Side-chain replacements in a minibinder against molybdopterin converting factor subunit 2

The target is subunit 2 of the molybdopterin (MPT) converting factor from Thermoplasmatales.

Target sequence: MIEFTNDKINKDKIIDSLRSGMAGAIVTFSGTVRSFDETSDNIRALYYEAYIDMAESIIRGIIDDAKSRYNIIDASVSQRLGIIPVGDESIYIAVSAPHRNDAFDACRFIIDRIKTEPPIWKKEIYNDSELWKSDFK

Starting binder, 68 residues: HLTVEEKADRKLNVYSAVYKRFVAEAKAAGDEKALARDQTSFAEFKEILGRLAAVEGVHDFDLEKFAQ

All structures and binding outcomes described here are computed predictions, with no affinity measurements behind them.

Step 1 changes the binder's Asp38 to His. The aspartate, on helix 2, lies close to the target's Asp53, which is also negative. The result is a large predicted gain, and His38 is carried forward. The histidine only grazes the target's Tyr51 and Asp53, so the benefit probably comes from removing charge repulsion. Nonpolar contacts also shift, with the binder's Phe42 reaching target Met54 and its Leu49 and Phe61 reaching target Phe136.

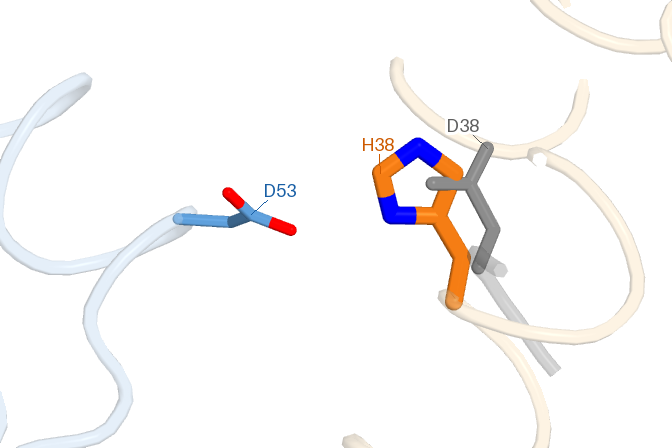
Asp38 to His, with the old side chain in gray, the new one in orange and the target's Asp53 in blue. Throughout, dashed lines are the polar contacts of just the one model drawn; the discussion ignores those that don't recur across predictions.

Step 2 changes Phe45 to Leu on helix 2, where the ring rests against the target's Tyr51, Pro119 and Trp121. Computed binding stays about level, and the replacement is not kept. Leucine holds the same partners and adds target Met54, which suggests that this site can be filled without an aromatic ring.

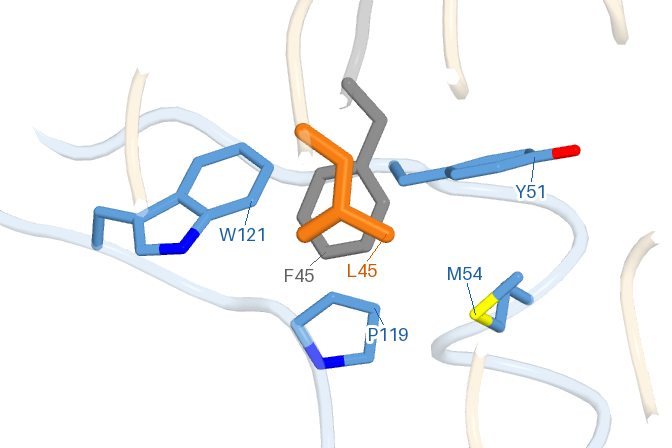
Phe45 to Leu among the target's Tyr51, Met54, Pro119 and Trp121.

In step 3, Leu52 to Ser alters a helix 2 residue lying against the target's Trp121 and Phe136. Predicted affinity falls, so leucine stays. Serine makes no lasting contact with the target and is probably too small and polar to cover these aromatic side chains.

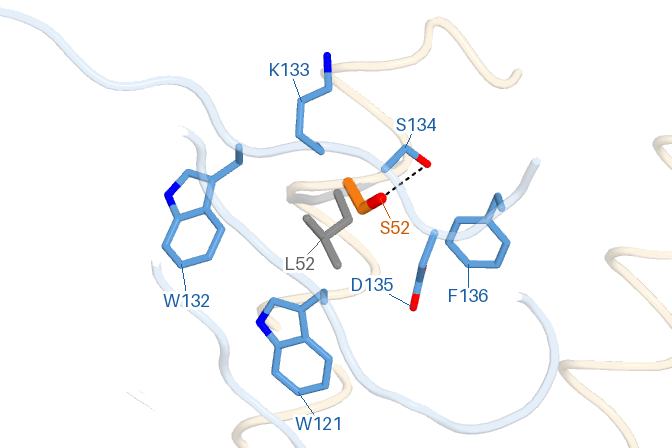
Leu52 to Ser beside the target's Trp121 and the stretch from Trp132 to Phe136.

Step 4 tries Val4 to Leu near the start of helix 1, where valine touches the target's Lys137. The replacement is predicted to be harmless but brings no clear benefit, and Val4 remains. Leucine reaches target Phe136 as well as Lys137, so extra contact at this end of the target chain seems to count for little.

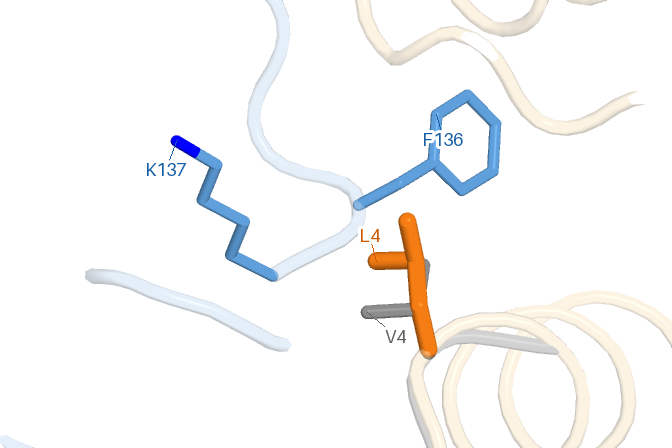
Val4 to Leu next to the target's Phe136 and Lys137.

Step 5 combines Tyr15 to Val, Phe45 to Trp and Glu56 to Tyr. Tyr15, on helix 1, sits against the target's Met54, Ile58, Pro118 and Pro119 and hydrogen-bonds to the Glu117 backbone. On helix 2, Phe45 meets target Tyr51, Pro119 and Trp121, and Glu56 meets Ser134 and Lys137. Computed binding goes down sharply, and the set is dropped. Val15 retains only Met54 and Pro119, Trp45 loses Tyr51, and Tyr56 moves to Phe136. Losing the bulk and hydrogen bond of Tyr15 is a plausible cause, though it is not isolated here.

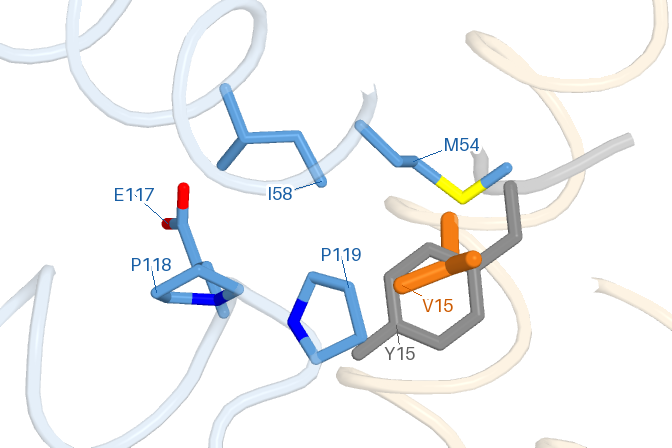
Tyr15 to Val with the target's Met54, Ile58, Glu117, Pro118 and Pro119.

Step 6 makes three replacements on helix 2: Arg37 to Val, Ser41 to Ala and Glu56 to Ile. Arg37 forms a salt bridge with the target's Asp53, Ser41 touches its Tyr51, and Glu56 its Ser134 and Lys137. Predicted affinity is essentially unchanged, and none is adopted. Val37 has no stable partner, Ala41 keeps Tyr51, and Ile56 lies against Ser134 and Phe136. The salt bridge may be dispensable, or the other replacements may offset its loss.

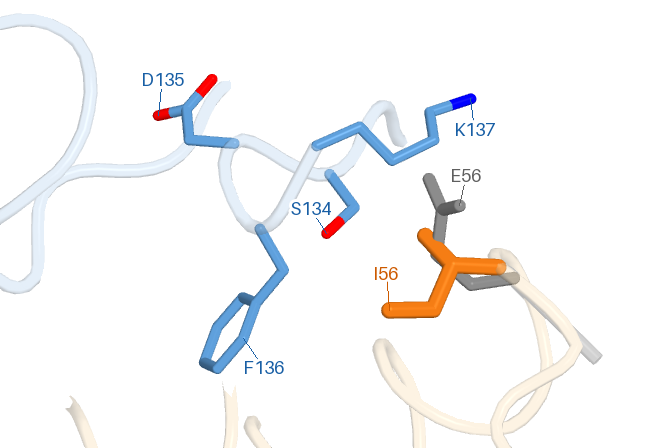
Glu56 to Ile alongside the target's Ser134, Asp135, Phe136 and Lys137.

Step 7 changes Phe42 to Arg, at a helix 2 position that contacts the target's Met54. The variant is expected to be a weaker binder and is set aside. Arginine leaves Met54 and only skims target Tyr51, probably because a charged group is a poor substitute for a ring on this nonpolar patch.

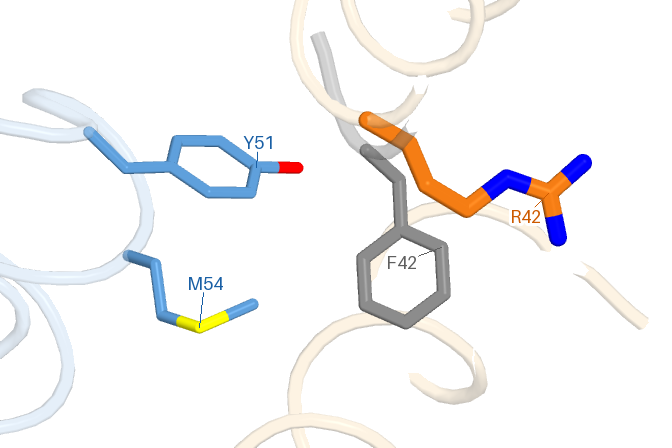
Phe42 to Arg near the target's Tyr51 and Met54.

Step 8 brings together Ile48 to Arg, Arg51 to Asp and Ala53 to Leu on helix 2. Ile48 leans on the target's Trp121, Arg51 has no consistent partner, and Ala53 just reaches target Phe136. Predicted affinity rises, and all three enter the best design so far. Arg48 keeps Trp121, adds target Trp132 and forms a salt bridge with target Glu49. Leu53 settles against Phe136, while Asp51 stays unengaged. Arginine seems well suited to tryptophans beside an acid, since it offers a long stem and a positive tip, but the credit cannot be divided among the three.

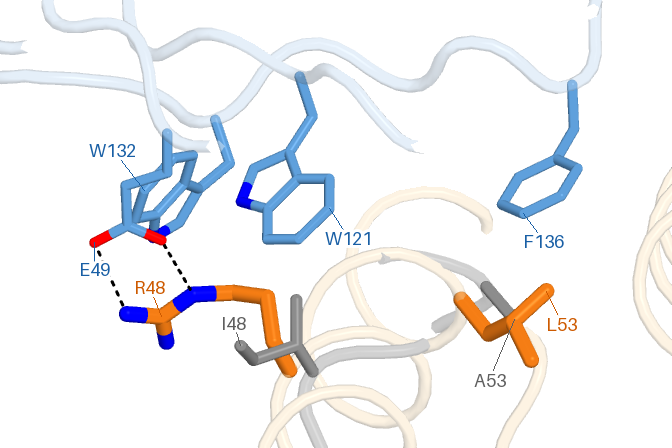
Ile48 to Arg and Ala53 to Leu with the target's Glu49, Trp121, Trp132 and Phe136.

Step 9 changes Lys7 to Thr, Tyr15 to Ser and Tyr19 to Ile on helix 1. Lys7 touches the target's Phe136 and Lys137 and hydrogen-bonds to the backbone of the former. Tyr15 contacts target Met54, Ile58, Pro119 and the Glu117 backbone, while Tyr19 brushes Tyr51 and Met54. The predicted loss is large, and the variant is discarded. It cannot be placed reliably on the target, so its contacts are unknown. As in step 5, removing Tyr15 is a likely contributor.

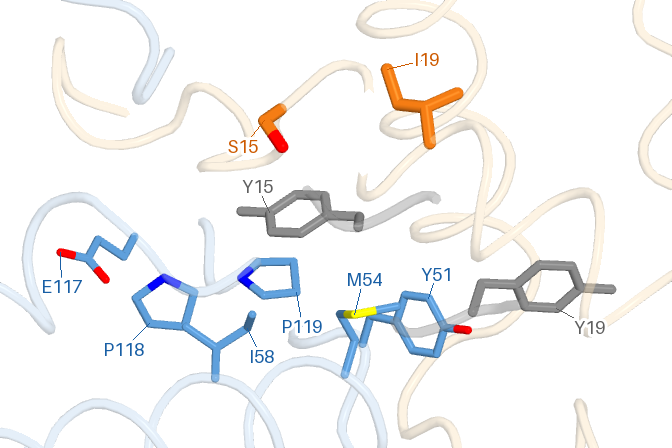
Tyr15 to Ser and Tyr19 to Ile, laid onto the earlier design's pose, with the target's Tyr51, Met54, Ile58 and Glu117 to Pro119.

Step 10 pairs Tyr15 to Asn with Leu49 to Ile. Tyr15 has the contacts just described, and Leu49, on helix 2, touches the target's Phe136. Predicted affinity falls steeply, and neither is kept. Asn15 still reaches target Met54 and Ile58 and bonds to the Glu117 backbone, but it loses Pro119. Ile49 keeps Phe136 and adds Trp121. The hydrogen bond may be insufficient without the tyrosine ring, although Ile49 could share the blame.

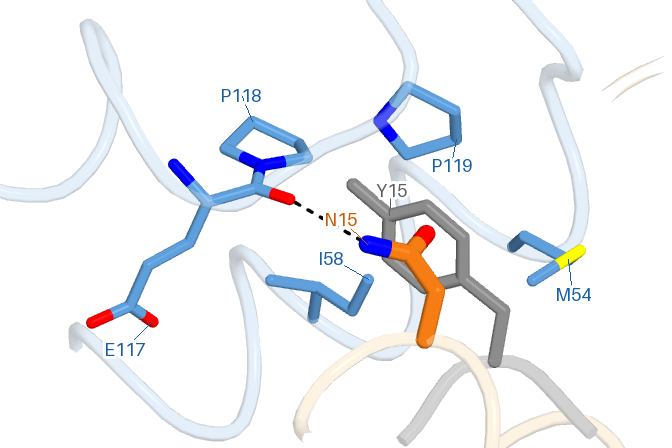
Tyr15 to Asn amid the target's Met54, Ile58, Glu117, Pro118 and Pro119.

Step 11 is Lys11 to Glu, on helix 1, where the lysine hydrogen-bonds to the target's backbone at Thr116 and Asp135. This is predicted to be very harmful, and Lys11 stays. Glutamate loses those bonds and has only a glancing contact with target Phe136. The likely reason is that a carboxylate cannot donate hydrogen bonds to backbone carbonyls, and it also brings negative charge near Asp135.

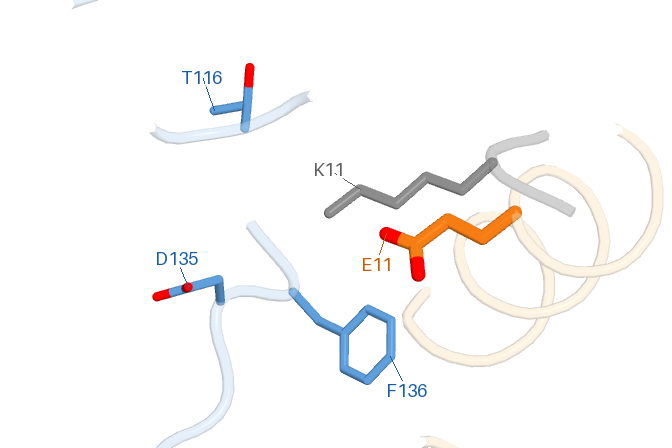
Lys11 to Glu facing the target's Thr116, Asp135 and Phe136.

Step 12 combines Phe22 to Tyr, Leu52 to Gln and Val55 to Gln. Phe22, on helix 1, covers the target's Asp53, Met54 and Ser57. Leu52 rests on target Trp121 and Trp132, and Val55 lightly meets Trp132. Computed binding goes far down, so the best design so far stands. Tyr22 hydrogen-bonds to Ser57 and the Asp53 backbone, Gln52 leaves the tryptophans for Phe136 and a bond to Asp135, and Gln55 remains marginal. The new polar bonds apparently fail to repay the lost nonpolar contact, in line with step 3, though no single cause is isolated.

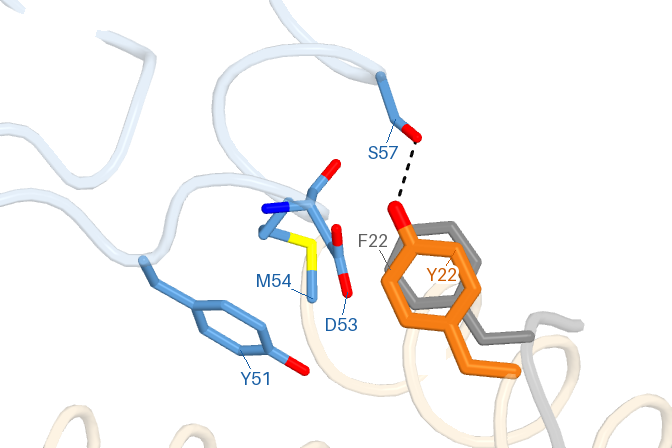
Phe22 to Tyr against the target's Tyr51, Asp53, Met54 and Ser57.

Step 13 pairs Glu44 to Arg with Phe45 to Leu on helix 2. Glu44 has no regular contact with the target, and Phe45 lies against target Tyr51, Pro119 and Trp121. The variant is expected to be a stronger binder, and both replacements are carried forward. Arg44 forms a salt bridge with target Glu49, and Leu45 adds Met54 to the ring's former partners. Since Leu45 alone makes little difference in step 2, the charge reversal at 44 probably supplies the gain, although that comparison comes from an earlier design.

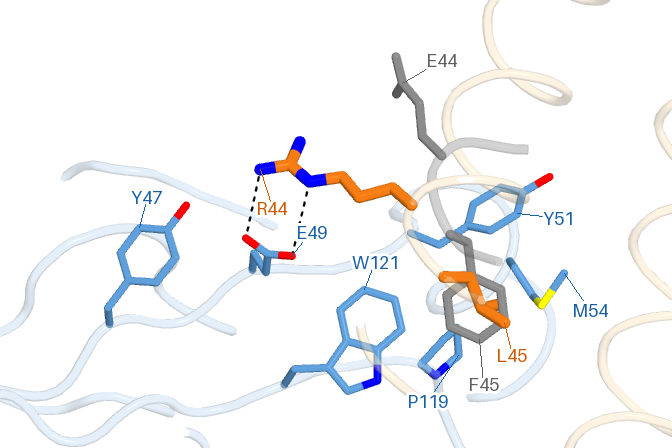
Glu44 to Arg and Phe45 to Leu with the target's Tyr47, Glu49, Tyr51, Met54, Pro119 and Trp121.

Step 14 changes Leu45 to Asp and Arg48 to Tyr. Leu45 touches the target's Tyr51, Met54, Pro119 and Trp121, while Arg48 lies along Trp121 and Trp132 and pairs with Glu49. The outcome is a predicted loss, and both are rejected. Asp45 hydrogen-bonds to Trp121 but loses Met54. Tyr48 trades the salt bridge for a hydrogen bond and loses Trp132. An acid in a nonpolar site and a missing charge pair could each explain the result.

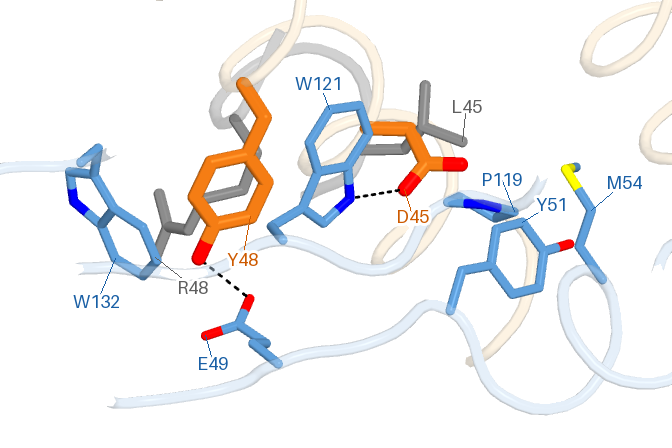
Leu45 to Asp and Arg48 to Tyr with the target's Glu49, Tyr51, Met54, Pro119, Trp121 and Trp132.

Step 15 tries Arg44 to His and Leu49 to Phe. Arg44 has its salt bridge to the target's Glu49, and Leu49 now only grazes target Trp121 and Phe136. Computed binding hardly moves, and the pair is not adopted. His44 hydrogen-bonds to Glu49, and Phe49 rests on Phe136. Position 44 may simply need a compatible polar partner for Glu49, unless the new ring at 49 is making up a deficit.

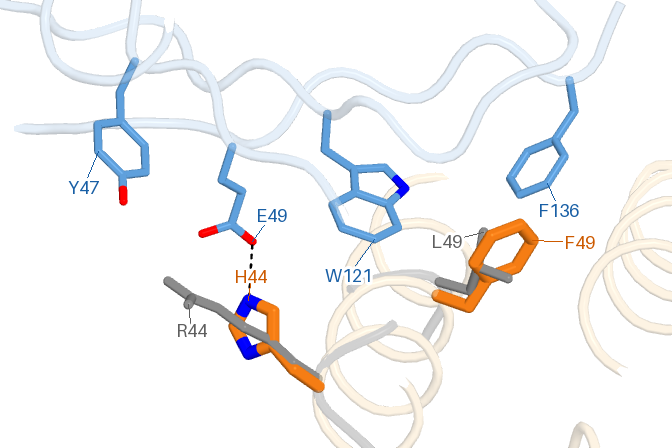
Arg44 to His and Leu49 to Phe near the target's Tyr47, Glu49, Trp121 and Phe136.

Step 16 changes Leu52 to Tyr, where the leucine now contacts the target's Trp132. Predicted affinity falls, and Leu52 is retained. Tyrosine lies against target Ser134 and Phe136 instead, while the binder's Val4 and Lys7 lose their hold on Phe136. The larger ring probably fits poorly beside the tryptophan and disturbs the target's terminal loop.

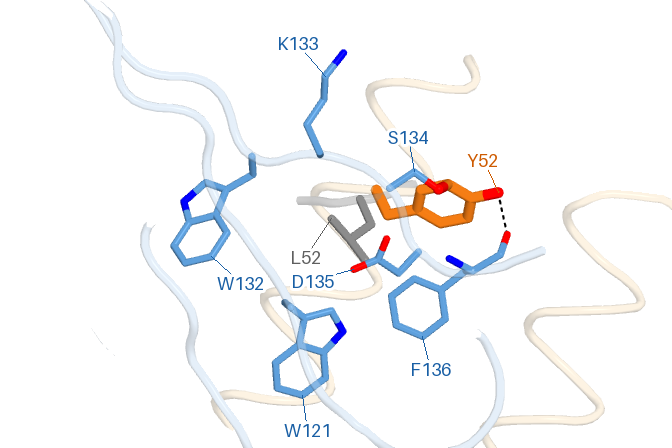
Leu52 to Tyr beside the target's Trp121 and the stretch from Trp132 to Phe136.

Step 17 makes Glu56 to Ile on its own. In the best design so far, the glutamate touches and hydrogen-bonds to the target's Ser134. The replacement is predicted to be harmful and is left out. Isoleucine makes only faint contact with target Ser134 and Phe136. The lost hydrogen bond is the likely cost, which would fit the neutral result of step 6, where Glu56 has no such bond to lose.

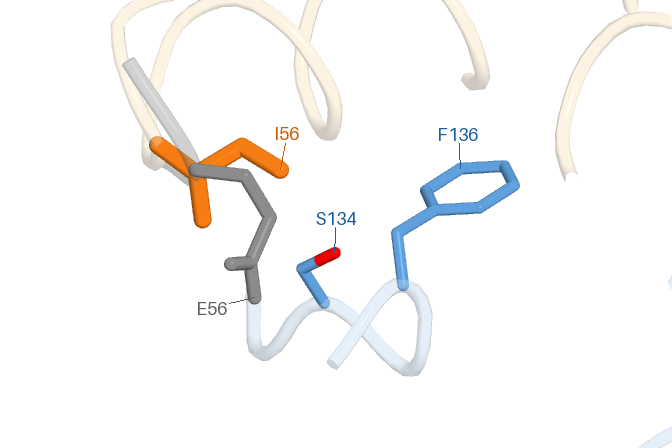
Glu56 to Ile next to the target's Ser134 and Phe136.

Step 18 pairs Phe22 to Trp with Val55 to Leu. Phe22 sits on the target's Tyr51, Asp53 and Met54, and Val55 is at the fringe of target Leu131, Trp132 and Ser134. A large predicted loss follows, and neither is kept. Trp22 adds Ser57 and Leu55 closes on Trp132, so their own contacts do not explain it. Elsewhere, the binder's His38, Arg44 and Leu45 lose contacts with Asp53, Glu49 and Met54 respectively, suggesting that the added bulk displaces helix 2.

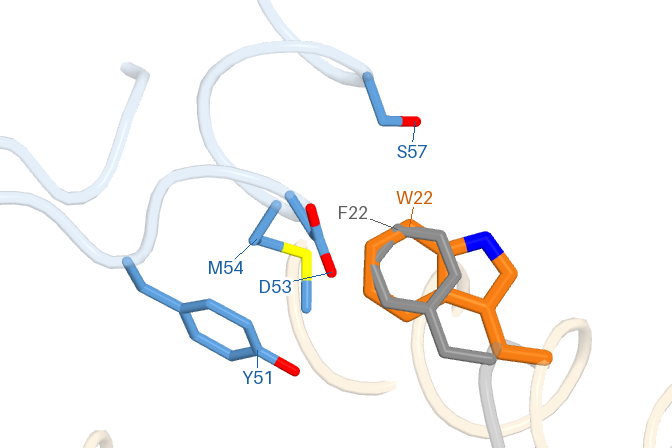
Phe22 to Trp against the target's Tyr51, Asp53, Met54 and Ser57.

Step 19 changes Leu45 to Phe and Leu52 to Gln. Leu45 contacts the target's Tyr51, Met54, Pro119 and Trp121, and Leu52 contacts its Trp132. Computed binding goes down heavily, and both leucines stay. Phe45 holds only Trp121, while Gln52 leaves Trp132 for Ser134, Phe136 and a hydrogen bond to the Lys133 backbone. Because Phe and Leu perform alike at 45 in step 2, the polar residue at 52 is the likelier cause, though the two may interact.

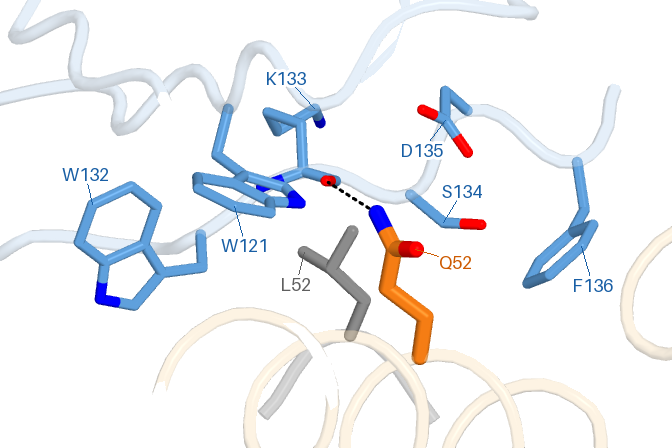
Leu52 to Gln beside the target's Trp121 and the stretch from Trp132 to Phe136.

The best design overall is the one from step 13. It carries Asp38 to His, Glu44 to Arg, Phe45 to Leu, Ile48 to Arg, Arg51 to Asp and Ala53 to Leu. It is expected to be a much stronger binder than the starting design, and its interface is modelled with confidence.

Final binder: HLTVEEKADRKLNVYSAVYKRFVAEAKAAGDEKALARHQTSFARLKERLGDLLAVEGVHDFDLEKFAQ

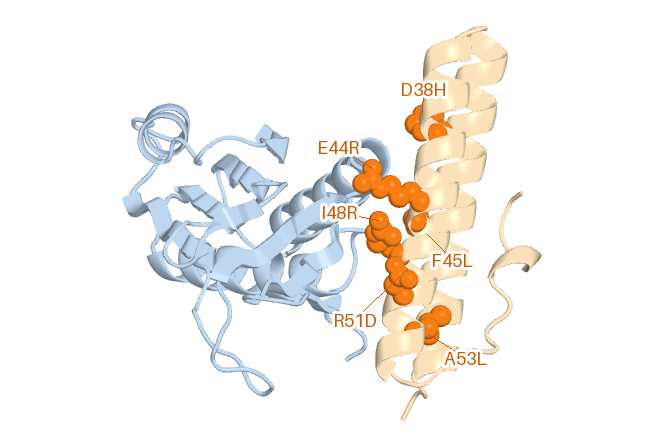
The whole final complex, with the target in pale blue, the binder in pale orange and the side chains that differ from the start as orange spheres.

On the binder's helix 1, the predictions favor lysine at 11, to bond with the target's Thr116 backbone and pair with Asp135. They also favor tyrosine at 15, whose ring covers target Met54, Ile58, Pro118 and Pro119 while it hydrogen-bonds to the adjoining backbone, and phenylalanine at 22, over target Tyr51, Asp53 and Met54. The case for Lys11 rests on a single replacement, whereas those for Tyr15 and Phe22 come from combined ones.

On helix 2, the predictions favor matching the target's acids and covering its nonpolar patches. That means histidine in place of an acid at 38 beside target Asp53, arginine at 48 and arginine or perhaps histidine at 44 facing target Glu49. It also means phenylalanine at 42 and leucine or phenylalanine at 45 around target Tyr51 and Met54, leucine at 52 against Trp132, and glutamate at 56 where it can bond to Ser134. Leu53 adds cover for target Phe136, while binder positions 4, 37 and 41 appear more tolerant.

The predictions argue against negative charge at 11 or 38, small side chains at 15, charged or polar ones at 42 and 52 and probably 45, and extra bulk at 52 and possibly 22. Variants that gain a hydrogen bond while giving up nonpolar contact repeatedly show lower predicted affinity for this target.